# A minibinder on the GYD domain-containing protein from Bacillus: questions and answers at the interface

## The surface being covered

What does the binder sit on? The target is the GYD domain-containing protein from Bacillus. The binder, a minibinder of 89 residues, covers a patch with three parts. One is a target helix whose I21, S22, F25, S26 and H29 face the binder. Another is the stretch from V16 to N20, which includes a strand edge with open backbone. The third is a rim containing R12, V46, G47 and D50, where charge and exposed backbone sit beside a small oily spot.

The target sequence is: MQKYILLAKFNREGNVNIKNISERFSNLHKNYERFGGRILTAYAIVGEYDMVITFEAPDILAVKKIDLAGKLPGMVETKIFPLLDMGEFQQLVTEI

Which parts of the binder do the covering? Helix 1 lies against the target's helix and reaches the rim with its later residues. Strand 2 pairs with the target's strand edge, backbone to backbone, and a short loop follows it.

The starting binder sequence is: NKEEEDKMWLKPMFAFIVAQIIKILGREILLKVLKEFLEALEKALENGEKEVEFGASSNGKSINIDLKLSKKVLKKFIKIVKEQIEELS

Modelled complex:
């Protein structure tokens, strides 16, 4: 299982209408689990991005399925990056 | 358990709502908008309504939110919203 960070940005133009948000958030964990993933943390951001989720997933195909299947209303962009903890990063550096 | 399960998604959902209020309407009116939101939630609880529709606008911009929550979940959500309002006050 590899760790990932997802950053999401939502449309801010005009008037915003958020329908069925309770259903979408109540199913958020199940969407990740459906594809073999697991949410570790979730936060709102006040900045260029609006939301951040850290999660685990078995492979990149699972990550892509989670991303595509988990779109919230008005979501215009997601960025997903693999994570290494600082211990893993330090070990990697010693091997090069 | 159900209580931890509800907290796992209610708090992120509320955080998302707060972020949208700030970005669309502005940080300056957040407390006012949250108090109005709480009133809408409490009214729905009193009336036995599962669907909560809430709207706010400022300077020609608006946000509309549609929630469907059971009575039990709505009570928990009201508590989360109240705690945030108290912290901002």
């Amino acid at each position: 299982m590899q760790k990932y960070i997802l950053l999401a940005k939502f449309n801010r133009e005009g008037n915003v209408n958020i329908k069925n948000i309770s259903e979408r958030f109540s199913n958020l964990h199940k969407n990740y689990e459906r594809f073999g993933g697991r949410i570790l943390t979730a936060y709102a951001i006040v900045g260029e991005y609006d939301m951040v989720i850290t999660f685990e997933a078995p492979d990149i195909l699972a990550v892509k399925k989670i991303d595509l299947a988990g779109k919230l209303p008005g979501m215009v962009e997601t960025k997903i990056f693999p994570l290494l903890d600082m211990g893993e990063f330090q070990q990697l550096v010693t091997e090069i | 358990n159900k209580e931890e399960e509800d907290k796992m998604w209610l708090k992120p959902m509320f955080a998302f709502i707060v972020a949208q209020i700030i970005k669309i309407l502005g940080r300056e009116i957040l407390l006012k908008v949250l108090k109005e939101f709480l009133e809408a939630l409490e009214k729905a609880l009193e009336n036995g309504e599962k669907e909560v529709e809430f709207g706010a606008s400022s300077n020609g911009k608006s946000i509309n939110i549609d929630l469907k929550l059971s009575k039990k979940v709505l009570k928990k959500f009201i508590k989360i919203v109240k705690e945030q309002i108290e912290e901002l006050s």

How are the changes judged? Structures and binding effects alike are computed by a model, not measured. Each design is compared with the parent sequence, meaning the best design so far.

## The outlying loop and the charged rim

Would I29A make the binder better? I29 sits in a loop of the binder and has no steady contact with the target.

Result: Probably not; predicted binding looks unchanged, and the parent sequence stays as it is. A29 touches nothing on the target either. Trimming a side chain that lies away from the interface would be expected to matter little.

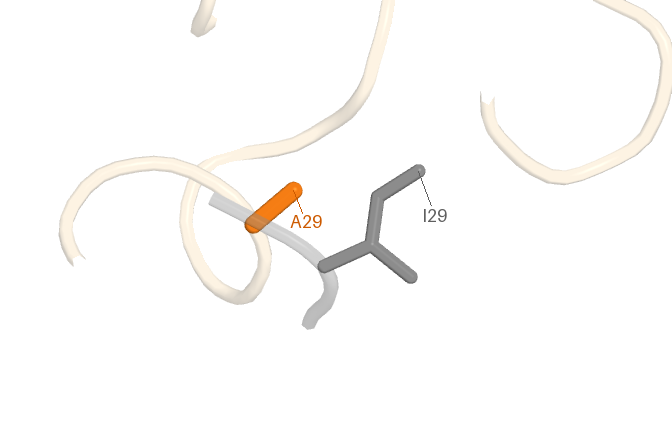
I29A in close-up, with the old side chain gray, the new one orange and no target residue close enough to be drawn in blue. Only one of the repeated predictions is pictured each time, with dashes for its possible hydrogen bonds; the text counts only contacts that most of the models share.

What does K23A/G60S do to binding? K23, on helix 1, packs against the target's R12 and D50, forms a salt bridge with D50 and hydrogen-bonds to the backbone of G47. It also sits near the like charge of R12. G60, in a loop, only grazes N15.

Result: Nothing notable; predicted binding holds steady, and the parent sequence is kept. A23 keeps only the packing on R12, while S60 still just grazes N15. Perhaps the salt bridge was worth little here, with R12's positive charge so near the lysine, but the paired change leaves that open.

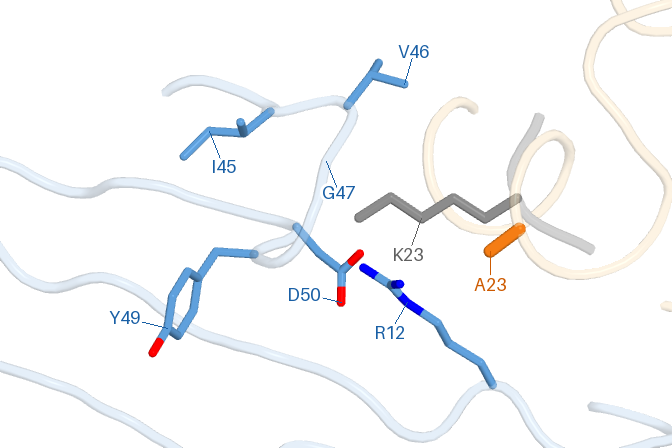
K23A in close-up, with the target's R12, I45, V46, G47, Y49 and D50.

## Strand 2 along the target's strand edge

Does D66W strengthen the binding of the binder to the target? D66 lies on strand 2, where its backbone pairs with the backbone of the target's I18 and N20. Its acidic side chain adds no contact of its own.

Result: Yes, predicted binding gets stronger, and D66W joins the parent sequence. The backbone pairing with I18 and N20 survives and extends to I21, while W66 now packs on N17, I18 and K19. A likely reason is that a broad aromatic ring covers target surface that the small, charged aspartate left bare.

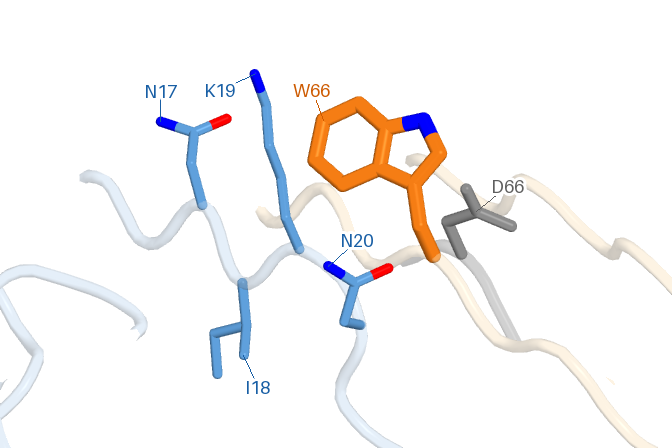
D66W in close-up, with the target's N17, I18, K19 and N20.

## Helix 1 against the target's helix

Would M13K/K68Y make the binder better? M13 sits mid-interface on helix 1, packed against the target's I21, S22 and F25. K68, on strand 2, uses its backbone to hydrogen-bond to S22.

Result: Probably not; it looks far worse in the prediction, and both changes are dropped. The model cannot place this variant reliably, so there are no new contacts to read. Putting a charged lysine among oily neighbors such as I21 and F25 is a plausible cause, though this pair alone cannot separate the two changes.

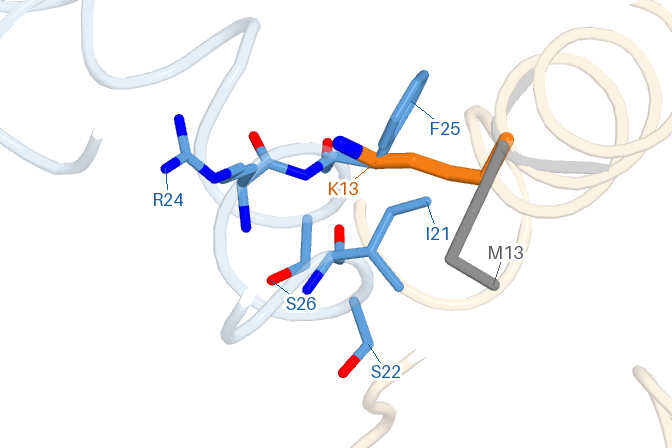
M13K laid onto the earlier design's pose, with the target's I21, S22, R24, F25 and S26.

What does A15W/F16T do to binding? A15, on helix 1, has no steady target contact. Its neighbor F16 is buried in the interface, packing on the target's F10, I18, I21, F25, D50 and M51.

Result: It weakens predicted binding, so the parent sequence stands. W15 finds no steady contact, and T16 keeps only F10 and F25. The probable reason is that threonine, small and partly polar, cannot fill the space of a phenylalanine ring, although W15 may also contribute.

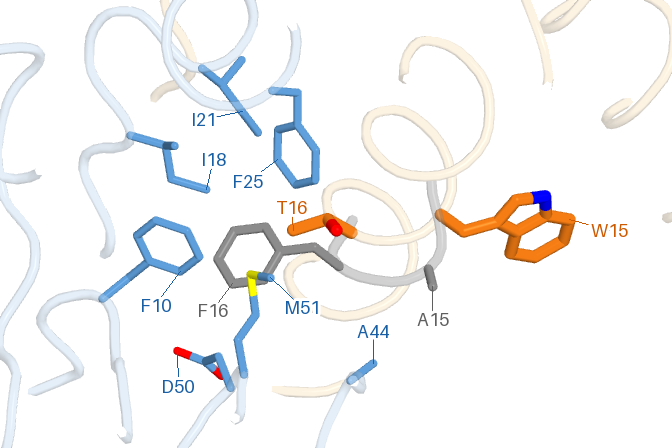
A15W and F16T in close-up, with the target's F10, I18, I21, F25, A44, D50 and M51.

## The loop after strand 2, and the helix facing F25

Does L69V strengthen the binding of the binder to the target? L69, in the loop just after strand 2, packs on the target's S22.

Result: No, predicted binding stays about the same, and L69 is retained. V69 is shorter and only brushes S22. Both side chains are oily, which may be why the lost contact costs so little at this edge.

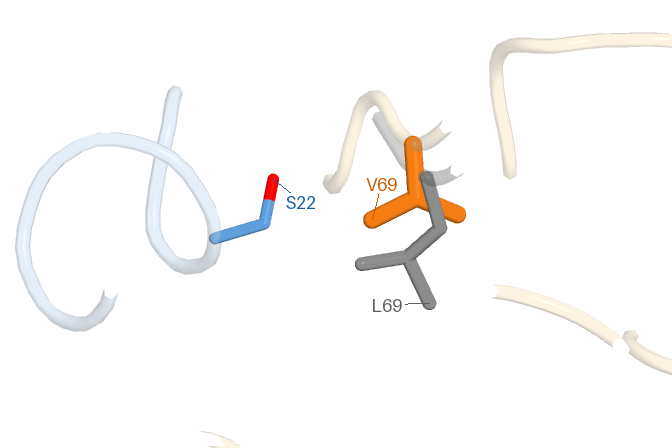
L69V in close-up, with the target's S22.

Would P12Q/K68Y make the binder better? P12, on helix 1, packs on the target's F25. K68, on strand 2, contributes a hydrogen bond from its backbone to S22.

Result: Probably, yes; the prediction improves, and both changes enter the parent sequence. Q12 still packs on F25, and Y68 keeps the backbone bond to S22. The backbone of S62 also gains a hydrogen bond to N15. These contacts don't show which change helps. They do make K68Y an unlikely culprit in the failure of M13K/K68Y, which points toward M13K.

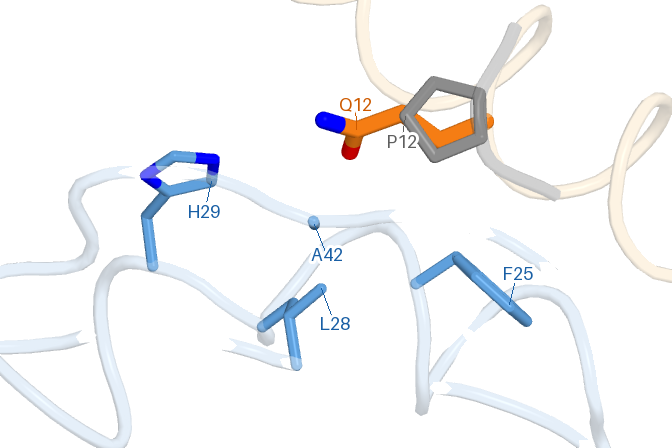
P12Q in close-up, with the target's F25, L28, H29 and A42.

What does Q12P/I24N do to binding? Q12 packs on the target's F25. I24, further along helix 1, packs on N11 and V16.

Result: It weakens predicted binding severely, and the parent sequence is unchanged. P12 still packs on F25, but N24 scarcely meets N11 and V16. Replacing an oily side chain with a polar one beside V16 is a reasonable suspect. Restoring proline may also cost something, so the blame stays shared.

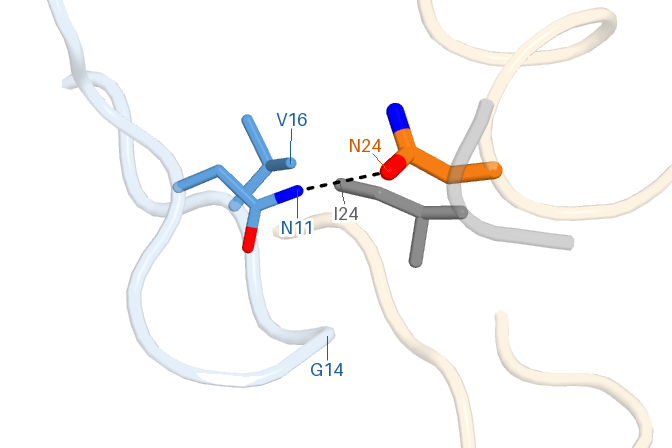
I24N in close-up, with the target's N11, G14 and V16.

Does M13A strengthen the binding of the binder to the target? M13 packs on the target's I21, S22 and F25, and here it changes alone.

Result: No, predicted binding gets much weaker, and M13 stays. A13 reaches only F25, and W66 loses one of its backbone pairings, the one with N20. Alanine is oily but small, so the likely problem is lost bulk. This shows that M13 itself matters in the model.

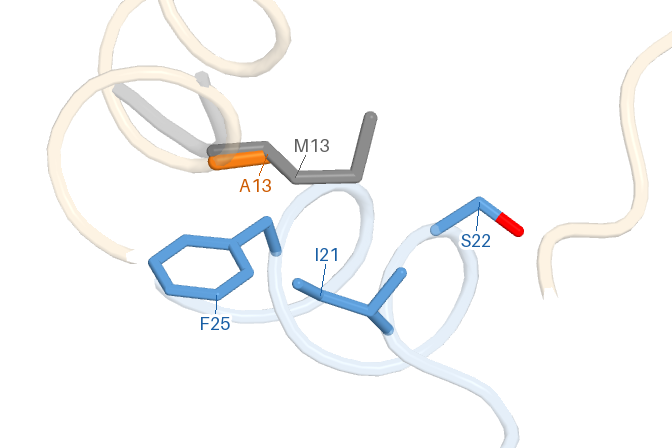
M13A in close-up, with the target's I21, S22 and F25.

## Helix 1 at the rim, and the start of strand 2

Would A19W/I22M make the binder better? A19, on helix 1, lies close to the target's A44, I45 and V46 with only slight contact. I22 grazes V46.

Result: Probably not; it looks far worse in the prediction, and neither change is kept. The variant has no dependable modelled position. Tryptophan is far larger than alanine, so crowding at position 19 is a fair guess, but the pair does not isolate it.

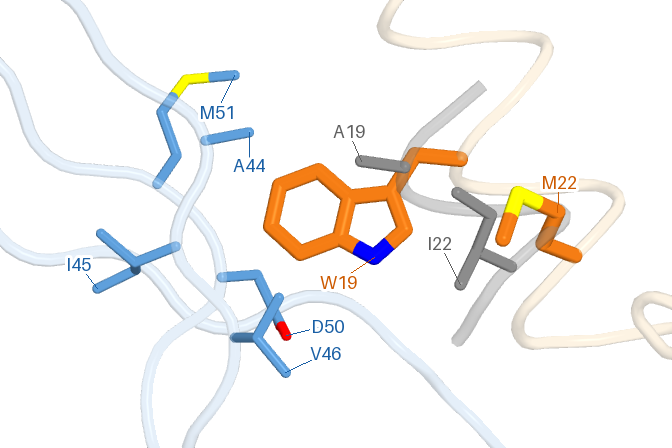
A19W and I22M in close-up, with the target's A44, I45, V46, D50 and M51.

What does K61V do to binding? K61, on strand 2, packs on the target's G14.

Result: Nothing notable; predicted binding holds steady, and K61 remains. V61 just skims G14 and N15. The lysine's charge has no evident partner in the contacts, which may explain why losing it changes little.

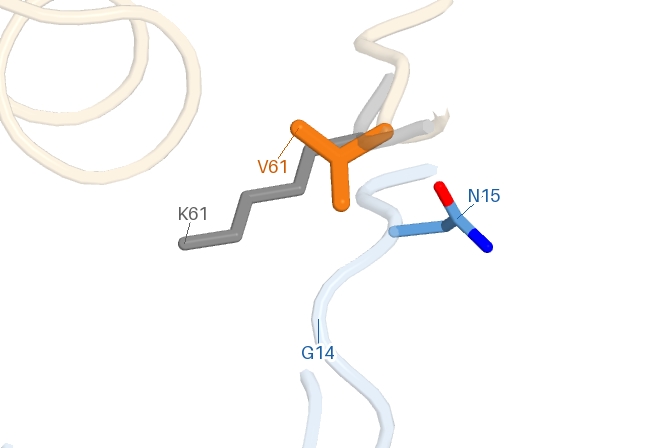
K61V in close-up, with the target's G14 and N15.

Does M13Q/I24T strengthen the binding of the binder to the target? M13 packs on the target's I21, S22 and F25, and I24 on N11 and V16.

Result: No, predicted binding becomes much weaker, and the parent sequence is kept. The model gives no trustworthy placement for the variant. Both changes swap oily side chains for more polar ones, a poor match for I21, F25 and V16. M13A already showed that position 13 is sensitive; the share due to I24T is unknown.

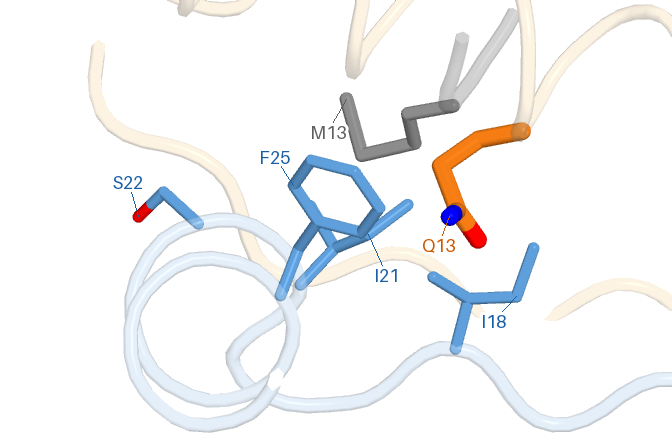
M13Q in close-up, with the target's I18, I21, S22 and F25.

Would A19Y/K23R make the binder better? A19 sits lightly against the target's A44, I45 and V46. K23 packs on V46 and G47, hydrogen-bonds to the backbone of G47 and Y49, and forms a salt bridge with D50.

Result: Probably not; the prediction is far worse, and both changes are discarded. Again the variant cannot be placed with confidence. K23R keeps the positive charge, so the bulky tyrosine at position 19 is the likelier problem, in line with A19W/I22M, but neither design tests position 19 alone.

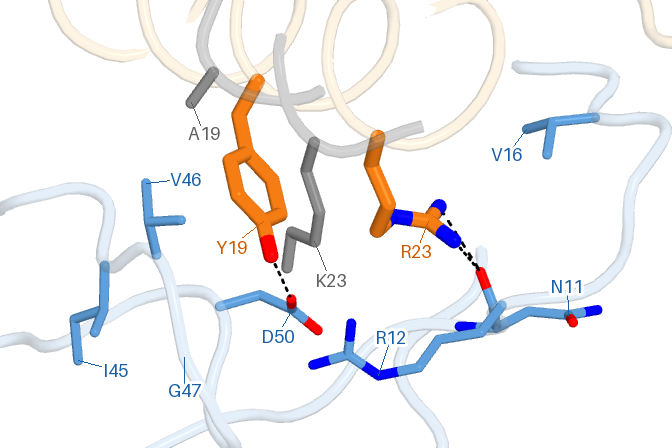
A19Y and K23R in close-up, with the target's N11, R12, V16, I45, V46, G47 and D50.

## Strand 2 again, and its neighbors

What does S62N/N64L do to binding? Both residues are on strand 2. The backbone of S62 pairs with G14 and V16 and bonds to N15, which its side chain also reaches. The backbone of N64 pairs with V16 and I18.

Result: Nothing notable; predicted binding holds steady, and the parent sequence stays. N62 keeps its bonds to N15 and V16 but loses the one to G14, while L64 keeps both of its pairings. Because most of the grip here comes from backbone, the side chains may have some freedom.

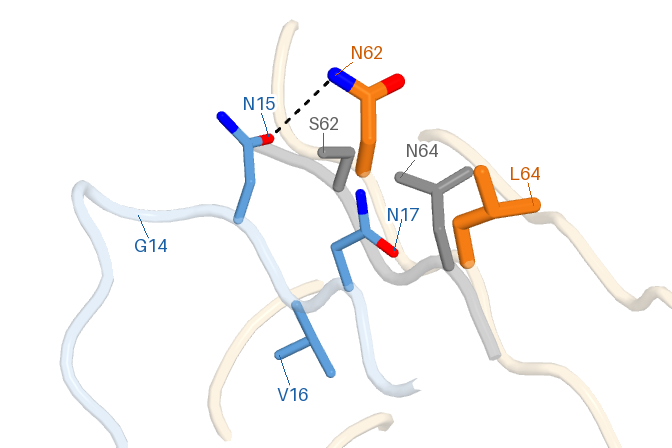
S62N and N64L in close-up, with the target's G14, N15, V16 and N17.

Does I17M strengthen the binding of the binder to the target? I17, on helix 1, packs on the target's I21.

Result: No, predicted binding stays about the same, and I17 is kept. M17 makes only light contact with I21, while the binder's I65 now packs there. One oily side chain replaces another, which probably accounts for the small effect.

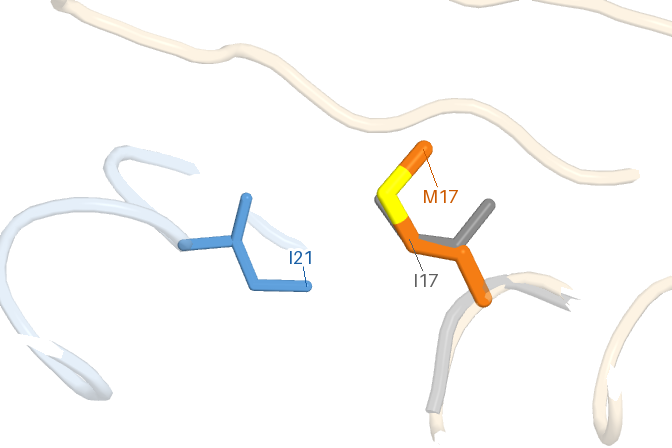
I17M in close-up, with the target's I21.

Would L67D/L69F make the binder better? L67, near the end of strand 2, packs on the target's I21. L69, in the loop beyond, packs on S22.

Result: Probably not; it looks far worse in the prediction, and both leucines stay. No reliable position emerges for the variant. A charged aspartate facing oily I21 is the plainer suspect, though L69F could share the blame.

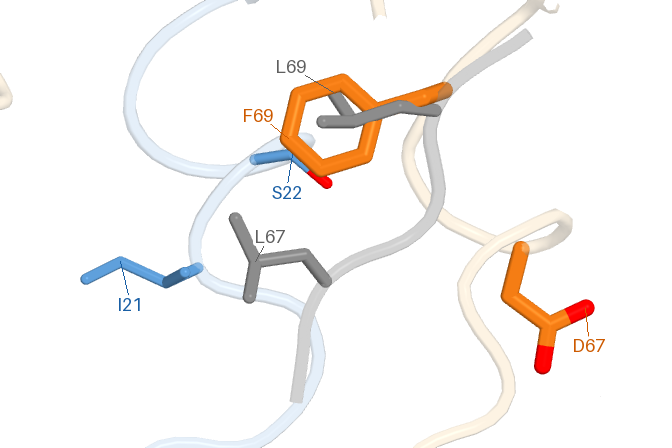
L67D and L69F laid onto the earlier design's pose, with the target's I21 and S22.

What does L69Q do to binding? L69 packs on the target's S22, and here it changes alone.

Result: It weakens predicted binding, and the parent sequence is retained. Q69 still packs on S22, so the contacts do not explain the loss. Polarity may: oily valine was tolerated here with less contact, whereas polar glutamine is not.

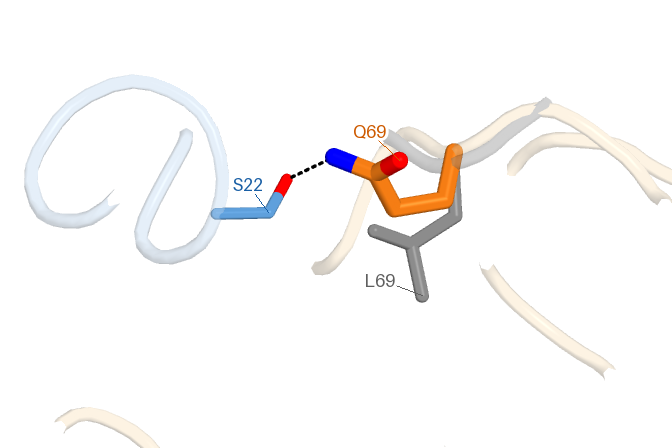
L69Q in close-up, with the target's S22.

Does K23Y/N64T strengthen the binding of the binder to the target? K23 has its packing on V46 and G47, its bonds to the backbone of G47 and Y49, and its salt bridge with D50. The backbone of N64 pairs with V16 and I18.

Result: Yes, predicted binding gets stronger, and both changes are carried forward. Y23 gives up the salt bridge and those hydrogen bonds but packs on R12, V46 and G47. T64 keeps the backbone pairing. An aromatic ring may suit this mixed rim better than a second positive charge near R12, though N64T could contribute too. Elsewhere, Q12 gains a hydrogen bond to H29.

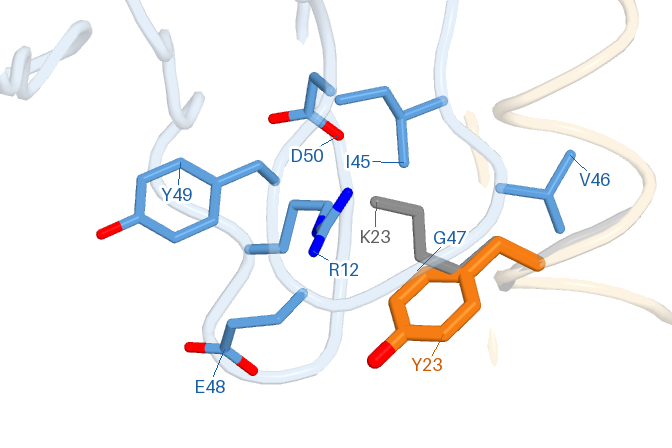
K23Y in close-up, with the target's R12, I45, V46, G47, E48, Y49 and D50.

## What this target wants from a binder

Which design comes out best? It is the one carrying P12Q, K23Y, N64T, D66W and K68Y, and it is predicted to bind far better than the starting binder.

The final binder sequence is: NKEEEDKMWLKQMFAFIVAQIIYILGREILLKVLKEFLEALEKALENGEKEVEFGASSNGKSITIWLYLSKKVLKKFIKIVKEQIEELS

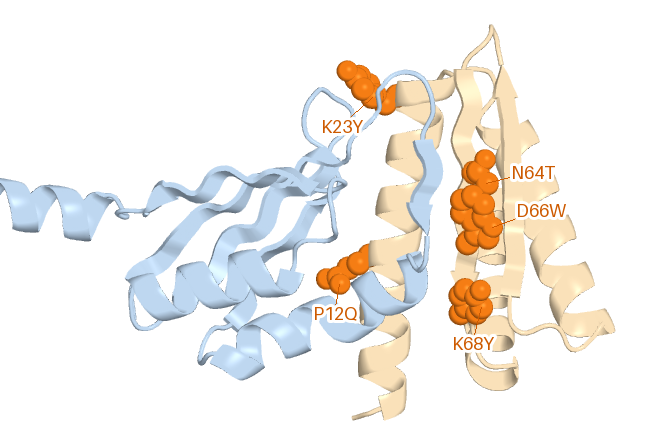
The whole final complex, with the target pale blue, the binder pale orange and the side chains that differ from the start shown as orange spheres.

What do the predictions favor? Above all, a large oily side chain at M13, facing I21, S22 and F25: alanine alone fails there, and lysine and glutamine fail in pairs. F16 and L67 seem to need oily bulk too, and I24 probably does, but their replacements were only tried alongside other changes. I17 accepts another oily residue.

Along the strand edge, the predictions favor keeping the backbone pairing with V16, I18 and N20 and adding a broad aromatic at position 66. Positions 62 and 64 appear more forgiving. At position 69, an oily residue is favored over glutamine.

At the rim, tyrosine at position 23 looks promising, and the salt bridge to D50 looks dispensable, both with the doubt that comes from paired changes. What should be avoided? Polar or charged side chains against I21 and F25, and probably large aromatics at A19, where the binder already sits close to the target.